Interviewer: How does a nanobody grip a site that mixes oily and aromatic side chains with charges and exposed backbone, without burying polar groups unpaired? That is the problem posed by this YdhG-like domain-containing protein.

The target sequence is: MEKEKGLETIDAYIAAFPANVQEKLEKLRAIIRQAEPDVKEKISYQMPTFTLYGKNLVHFAAFKKHIGFYPGASGIANFEEELSAFETSKGTVRFPLEEPIPLDLIGRIVRFRAEENRRKYG

The starting nanobody is: QVQLQESGGGLVQAGGSLRLSCAASGYTFSPDQMGWYRQAPGKEREFVAAINSDGIANYADSVKGRFTISRDNAKNTVYLQMNSLKPEDTAVYYCAAVTLDGGLKLYWGQGTQVTVSS

Structure prediction before any mutation:
């Protein structure tokens, strides 16, 4: 693996954004950690990444008008109805910055993904 | 199926400039992030710069202020403008692209040599 000298922590990633974006990113980070306390944080290719049992669990990134949340295809598919209010693709969902972040839903998606990782790798 | 092709490397004197390009091919390739990494002989590959699809960029401290990354989404091309080059910038420069839809997937180019003479 190449050594990354840019952003090394999720703290550093979040600090690069305006205060209102920082607040939302910290809430997202917190609900991920609350949903699965054993996650490990890292930066993968300059993007916030959470792993469990040494495997990727979820990612997020900030954009100009939304936060991208990346729980993977199973995380999107298994919550399709509850995610219907948001723009999604196969493994991604976009949360507009002008709207509240759906923290309870995110927590449930992360717990689902954590159980998948536990079954596959735990 | 996805291919990244770098161009624009070469030999330049210290203080000079180069512009690297990396074009991605693939019919539905729409990377969430593109970037540049570099590897000097005998050293580990290191991060240089990255840019997401909205144009939000970040840089390694050693190049901040001298290098500028930019992206043309219509052409699936990322650029690295390298100014005020130093001998320490000598390396093979690799383009990288990241897709997250369906899981993290990483694509690398073949690399282009940049040599900065004193």
């Amino acid at each position: 693996m190449e050594k990354e000298k840019g952003l090394e922590t999720i703290d550093a990633y979040i600090a690069a954004f305006p205060a209102n974006v920082q607040e939302k990113l910290e809430k997202l980070r917190a609900i991920i950690r609350q949903a699965e306390p054993d996650v490990k944080e890292k930066i993968s290719y300059q993007m916030p990444t959470f792993t469990l049992y040494g495997k990727n669990l979820v990612h997020f990134a900030a954009f100009k008008k939304h936060i991208g949340f990346y729980p993977g295809a199973s995380g999107i598919a298994n919550f399709e109805e509850e995610l219907s209010a948001f723009e999604t693709s196969k493994g991604t969902v976009r949360f507009p910055l002008e709207e509240p972040i759906p923290l309870d839903l995110i927590g449930r998606i992360v717990r689902f993904r954590a159980e998948e990782n536990r079954r596959k790798y735990g | 199926q996805v291919q990244l092709q770098e161009s624009g490397g070469g030999l330049v004197q210290a203080g000079g400039s180069l512009r690297l390009s990396c074009a991605a091919s693939g019919y539905t390739f729409s990377p969430d992030q593109m970037g540049w990494y570099r590897q000097a002989p005998g050293k580990e590959r290191e991060f240089v710069a990255a840019i997401n699809s909205d144009g939000i960029a970040n840089y390694a401290d050693s190049v901040k202020g001298r290098f500028t990354i930019s992206r043309d989404n219509a052409k699936n091309t990322v650029y690295l403008q390298m100014n005020s080059l130093k001998p320490e910038d000598t390396a093979v420069y690799y383009c990288a692209a990241v897709t997250l839809d369906g899981g993290l997937k990483l694509y690398w180019g073949q690399g282009t040599q940049v040599t900065v003479s004193s």

Designer: It takes a match in both shape and chemistry. All structures and binding effects here are computed, not measured. Residues are numbered sequentially along each chain, without an antibody scheme, and each mutant is made from the best design so far, the incumbent.

Interviewer: What happens with I56V, N58Y, V98N and L100R together?

Designer: In the binder's CDR2 loop, I56 rests on target F17 and F63, while N58 touches target L7 and hydrogen-bonds to Q46. In CDR3, V98 grazes target Y45 and M47, and L100 lies against target M47, H59 and Y70. Predicted affinity decreases sharply, and no reliable pose emerges. Arginine may suit that largely nonpolar patch badly, but any of the mutations could contribute.

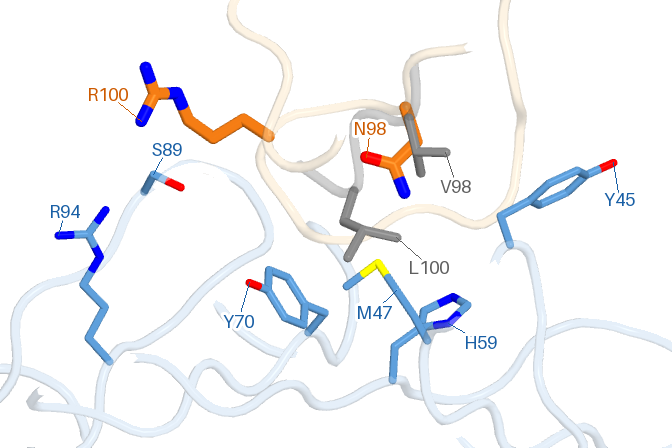
L100R and V98N are overlaid on the earlier pose near target Y45, M47, H59 and Y70, with old side chains gray, new ones orange and target residues blue. Throughout, dashed lines are the polar contacts of just the one model drawn; a bond that most other predictions lack is treated as absent in the text.

Interviewer: And S53F alone?

Designer: Binder S53, in CDR2, only brushes target F63. The mutant is a poorer predicted binder. Its placement is uncertain, so crowding by the bulky ring is only a guess.

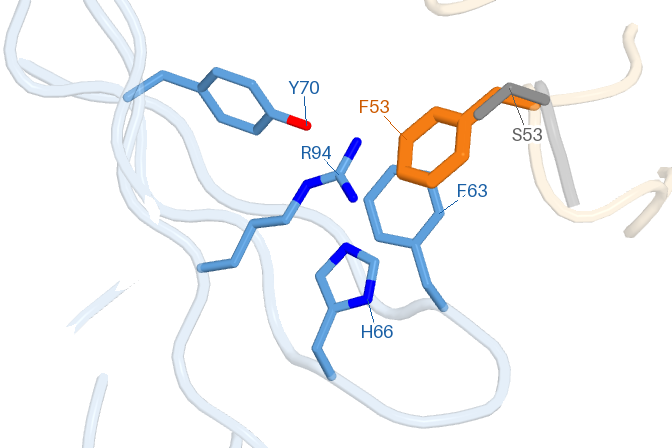
S53F is overlaid on the earlier pose beside target F63, H66 and Y70.

Interviewer: What does I56V do by itself?

Designer: It shortens the isoleucine that meets target F17 and F63, and it is predicted to weaken binding. There is no dependable pose, but valine, with one carbon fewer, may fall short of those rings.

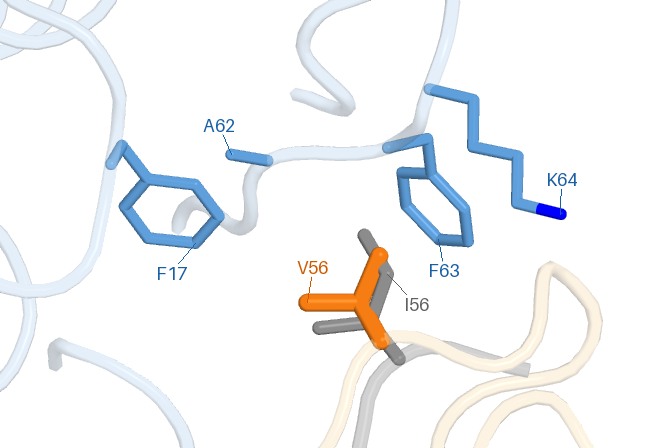
I56V is shown with target F17 and F63.

Interviewer: How about D101T, in CDR3?

Designer: Binder D101 sits against a target loop, hydrogen-bonding to S89 and the backbone of K90, G91 and T92. The mutant is expected to be a weaker binder. Its contacts are unresolved, though threonine probably cannot replace a carboxylate as a hydrogen-bond acceptor.

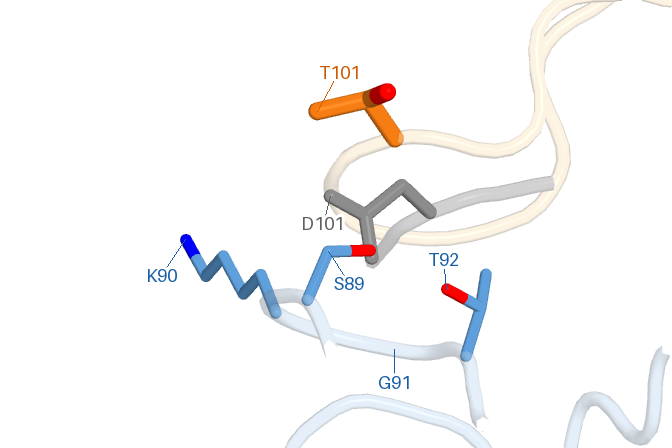
D101T appears beside target S89, K90, G91 and T92.

Interviewer: And D54N, in CDR2?

Designer: Binder D54 leans on target F63 and K64 and hydrogen-bonds to the K64 backbone. The mutant is predicted to bind far worse, with no convincing pose. Asparagine keeps roughly the shape but drops the charge, which suggests that a negative group matters beside this lysine.

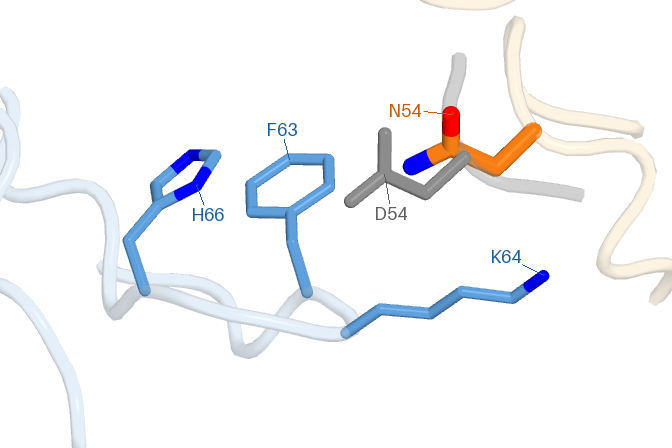
D54N is shown near target F63, K64 and H66.

Interviewer: What about combining N52R, N58Q, Y59V and D101S?

Designer: Binder N52, in CDR2, bonds to the target A62 backbone and touches F63. Binder N58 meets target L7 and Q46, binder D101 holds the target's S89 loop, and binder Y59 has no lasting contact. Predicted affinity decreases. The new R52 hydrogen-bonds to target Y13 and the Q46 backbone, but Q58 and S101 scarcely reach the target, and binder A50 leaves Q46. The losses plausibly outweigh the gains.

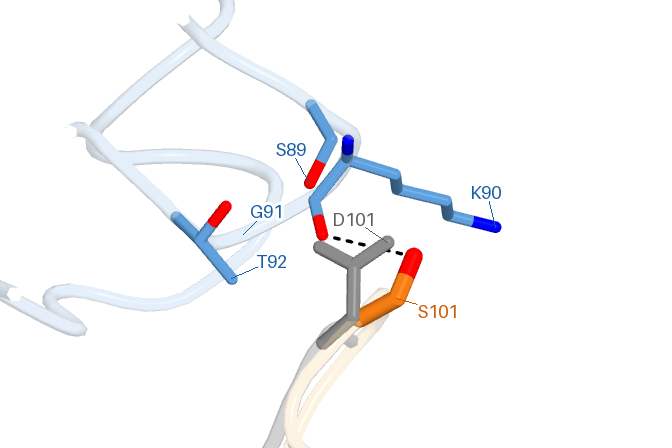
D101S is drawn with target S89, K90, G91 and T92.

Interviewer: How does D54E fare?

Designer: It lengthens the aspartate lying against target F63 and K64 while keeping its charge. This is a poorer predicted binder, and its pose is unsettled. Charge alone seems insufficient, perhaps because the backbone bond needs aspartate's shorter reach.

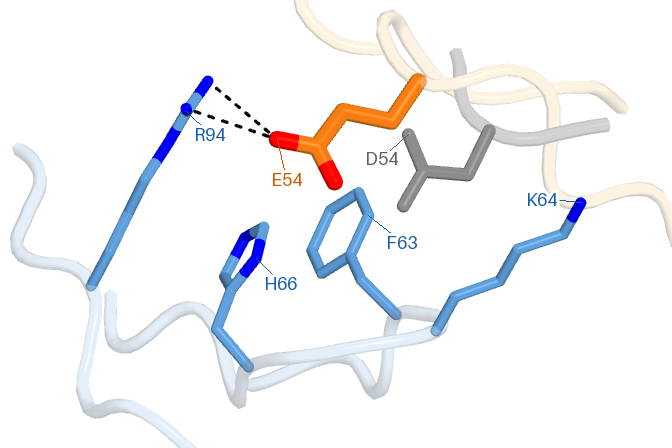
D54E appears with target F63, K64, H66 and R94.

Interviewer: And D54L with L100M?

Designer: These replace that same aspartate and the leucine on target M47, H59 and Y70. The pair is predicted to weaken binding and gives no trustworthy pose. A leucine side chain cannot hydrogen-bond to the target K64 backbone, a possible cause, while methionine's share is unknown.

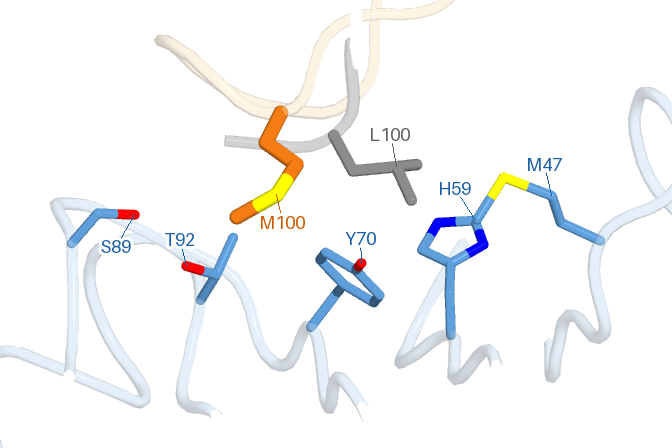
L100M is overlaid on the earlier pose near target M47, H59 and Y70.

Interviewer: What does G102W do?

Designer: Binder G102, in CDR3, makes only glancing contact with target G91. The mutant is predicted to bind worse and cannot be placed reliably. Tryptophan might crowd the site or restrict a turn that glycine allows.

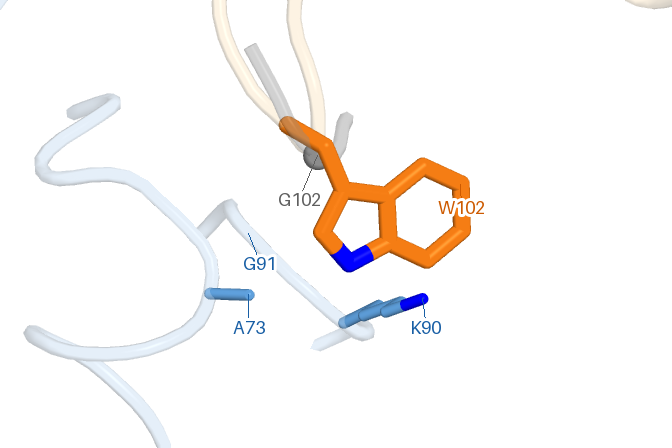
G102W is overlaid on the earlier pose beside target A73, K90 and G91.

Interviewer: Take S53Q, I56T, V98A and L106I together. What follows?

Designer: Binder S53 and V98 skim the target, I56 covers target F17 and F63, and L106, in CDR3, rests on target Y45. The mutant is expected to be a much weaker binder, so the starting design remains the incumbent. No clear pose results. Smaller, polar threonine may suit the phenylalanines poorly, but its effect is not isolated.

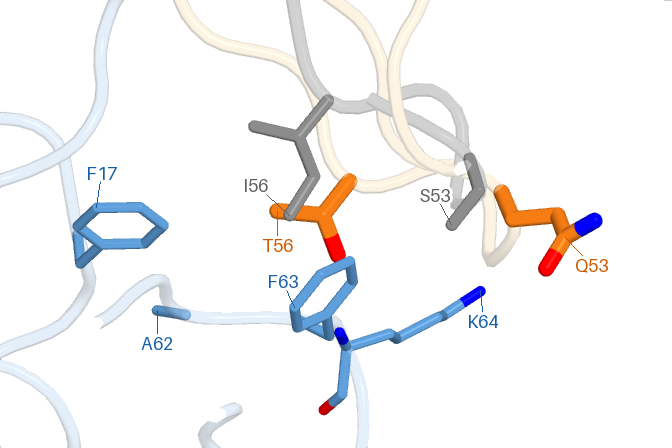
I56T and S53Q are shown with target F17, A62, F63 and K64.

Interviewer: What about N58F with D101E?

Designer: Binder N58 touches target L7 and bonds to Q46, while binder D101 bonds along the target's S89 loop. Predicted affinity increases greatly, and this mutant becomes the incumbent. The pose shifts, with F58 nestling against target L7, Y13, A16 and F17. Binder E101 keeps the bond to target S89 and forms a salt bridge with R94. Either the ring's burial in a hydrophobic patch or the charge pair could explain the gain.

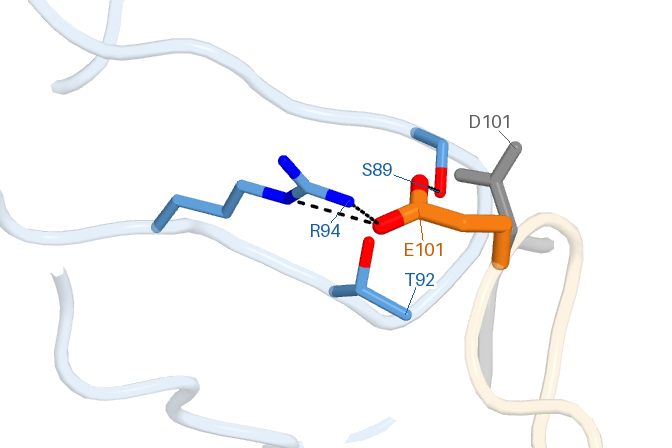
D101E is shown near target S89, T92 and R94, with the old binder overlaid on the new pose.

Interviewer: From there, what do I56L and G103L do?

Designer: Binder I56 now rests on target F17, and G103, in CDR3, grazes target K90. The mutant is a far poorer predicted binder. L56 reaches target F17 and F63, L103 finds no steady partner, and binder Q33 loses its bond to the target Y45 backbone. These contacts hardly explain so large a drop; replacing glycine may distort the loop.

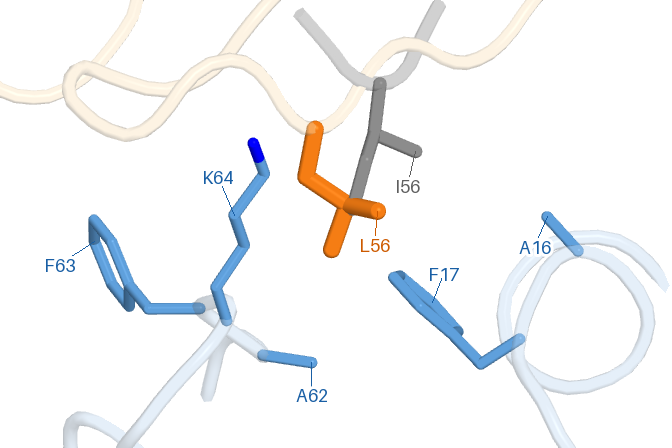
I56L appears beside target A16, F17 and F63.

Interviewer: And the reversal E101D?

Designer: Binder E101 pairs with target S89 and R94. Predicted affinity is essentially unchanged, and the incumbent keeps glutamate. D101 only brushes S89, and binder F58 slips off target L7. Since this mutant differs from the start only by N58F, the phenylalanine appears to carry the earlier gain, and the salt bridge seems dispensable.

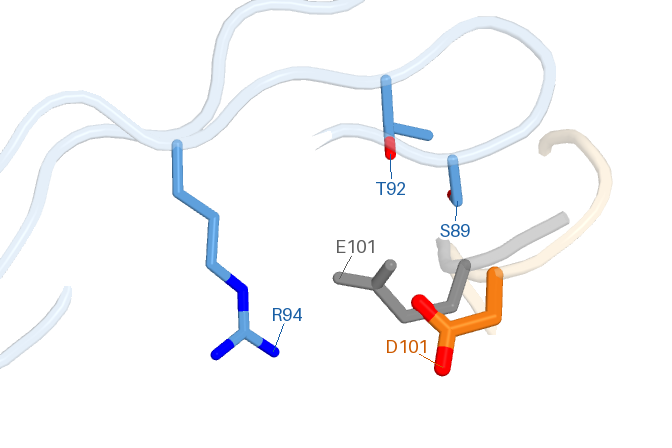
E101D is drawn with target S89, T92 and R94.

Interviewer: What comes of L104I?

Designer: Binder L104, in CDR3, sits among target Y45, M47, H59 and Y70. The mutation is predicted to strengthen binding and joins the incumbent. I104 has the same neighbours. Elsewhere, binder D32 gains target F63 and binder M34 and Y37 reach target Q46, while contacts with target L7 are lost and binder D54 leaves F63. Branching nearer the backbone may reseat the loop, though the local contacts offer no explanation.

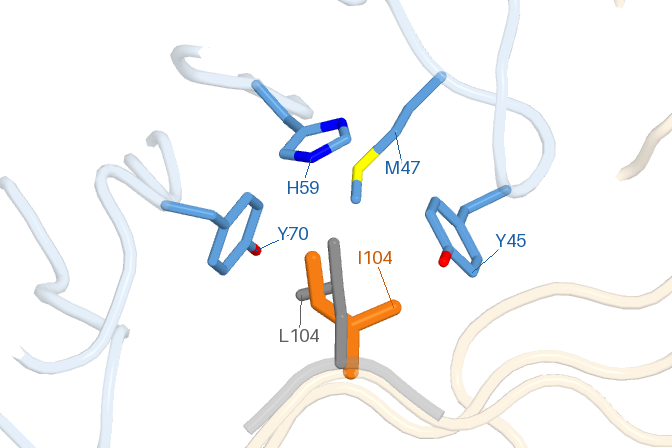
L104I is shown among target Y45, M47, H59 and Y70.

Interviewer: How about P31I, A57T, V98T and L100I?

Designer: Binder P31, in CDR1, has no stable contact, and A57, in CDR2, grazes target A16. V98 lies on target Y45 and Q46, and L100 on target M47, F63 and Y70. This mutant is a better predicted binder and becomes the incumbent. In a shifted pose, T98 hydrogen-bonds to target Q46 and the Y45 backbone, while I100 keeps target M47 and Y70. Binder I31 and T57 add no contacts, and binder Q33 and M34 give up bonds to target Y45 and Q46 respectively. Threonine, shaped like valine but bearing a hydroxyl, is a plausible contributor, yet no mutation can be credited alone.

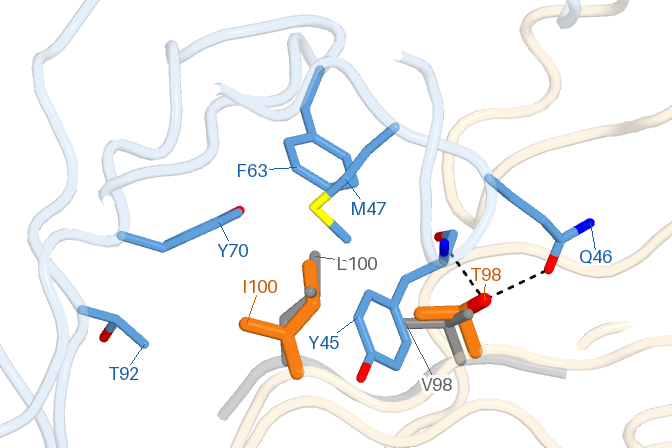
L100I and V98T appear with target Y45, Q46, M47 and Y70.

Interviewer: And D54N, I56A, F58I and G102R together?

Designer: Binder D54 holds target F63 and K64, I56 spans target F17 and F63, F58 covers the patch around target Y13, and G102 has no regular partner. Predicted affinity decreases steeply, so the incumbent stays. N54 still touches target K64 but lacks the backbone bond, I58 retains only target Y13 and F17, and neither A56 nor R102 engages steadily. Thinner CDR2 packing and the missing bond probably contribute together.

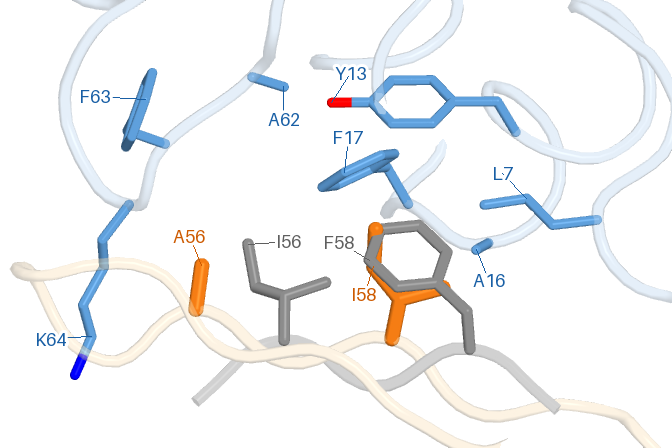
F58I and I56A are shown with target L7, Y13, A16, F17 and F63.

Interviewer: Which design is best overall?

Designer: The one carrying P31I, A57T, N58F, V98T, L100I, D101E and L104I. It is predicted to bind far better than the start, and its interface is modelled with confidence.

Its sequence is: QVQLQESGGGLVQAGGSLRLSCAASGYTFSIDQMGWYRQAPGKEREFVAAINSDGITFYADSVKGRFTISRDNAKNTVYLQMNSLKPEDTAVYYCAATTIEGGIKLYWGQGTQVTVSS

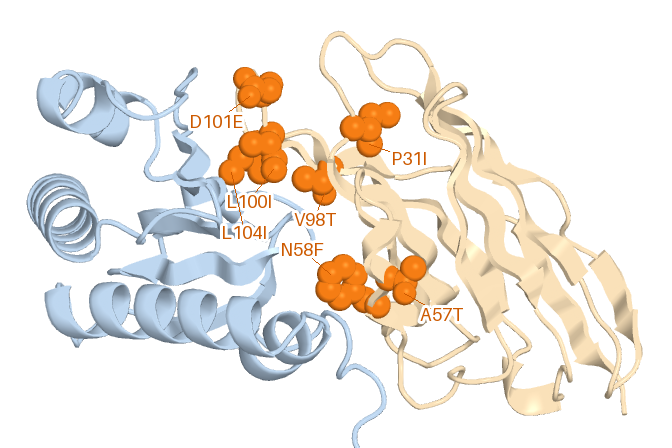
The whole final complex shows the target in pale blue and the binder in pale orange, with side chains that differ from the start as orange spheres.

Interviewer: So what does this target want from a binder?

Designer: In CDR2, the predictions favor phenylalanine at 58 against target L7, Y13, A16 and F17, the clearest source of improvement. They also favor isoleucine at 56 across target F17 and F63, and aspartate at 54 by the target K64 backbone. Binder N52 keeps its bond to the target A62 backbone.

In CDR3, they prefer isoleucine to leucine at 104, against target Y45, M47, H59 and Y70, and accept either acidic residue at 101 near target S89. Threonine at 98, bonding to target Y45 and Q46, and isoleucine at 100, on target M47 and Y70, are supported only as part of a combination.

The predictions argue against shrinking binder 56, neutralizing or lengthening 54, swapping the acid at 101 for threonine, and putting large aromatics at 53 or 102. Overall, they favor closely fitted nonpolar side chains on the target's hydrophobic patches, with short polar ones meeting its exposed backbone.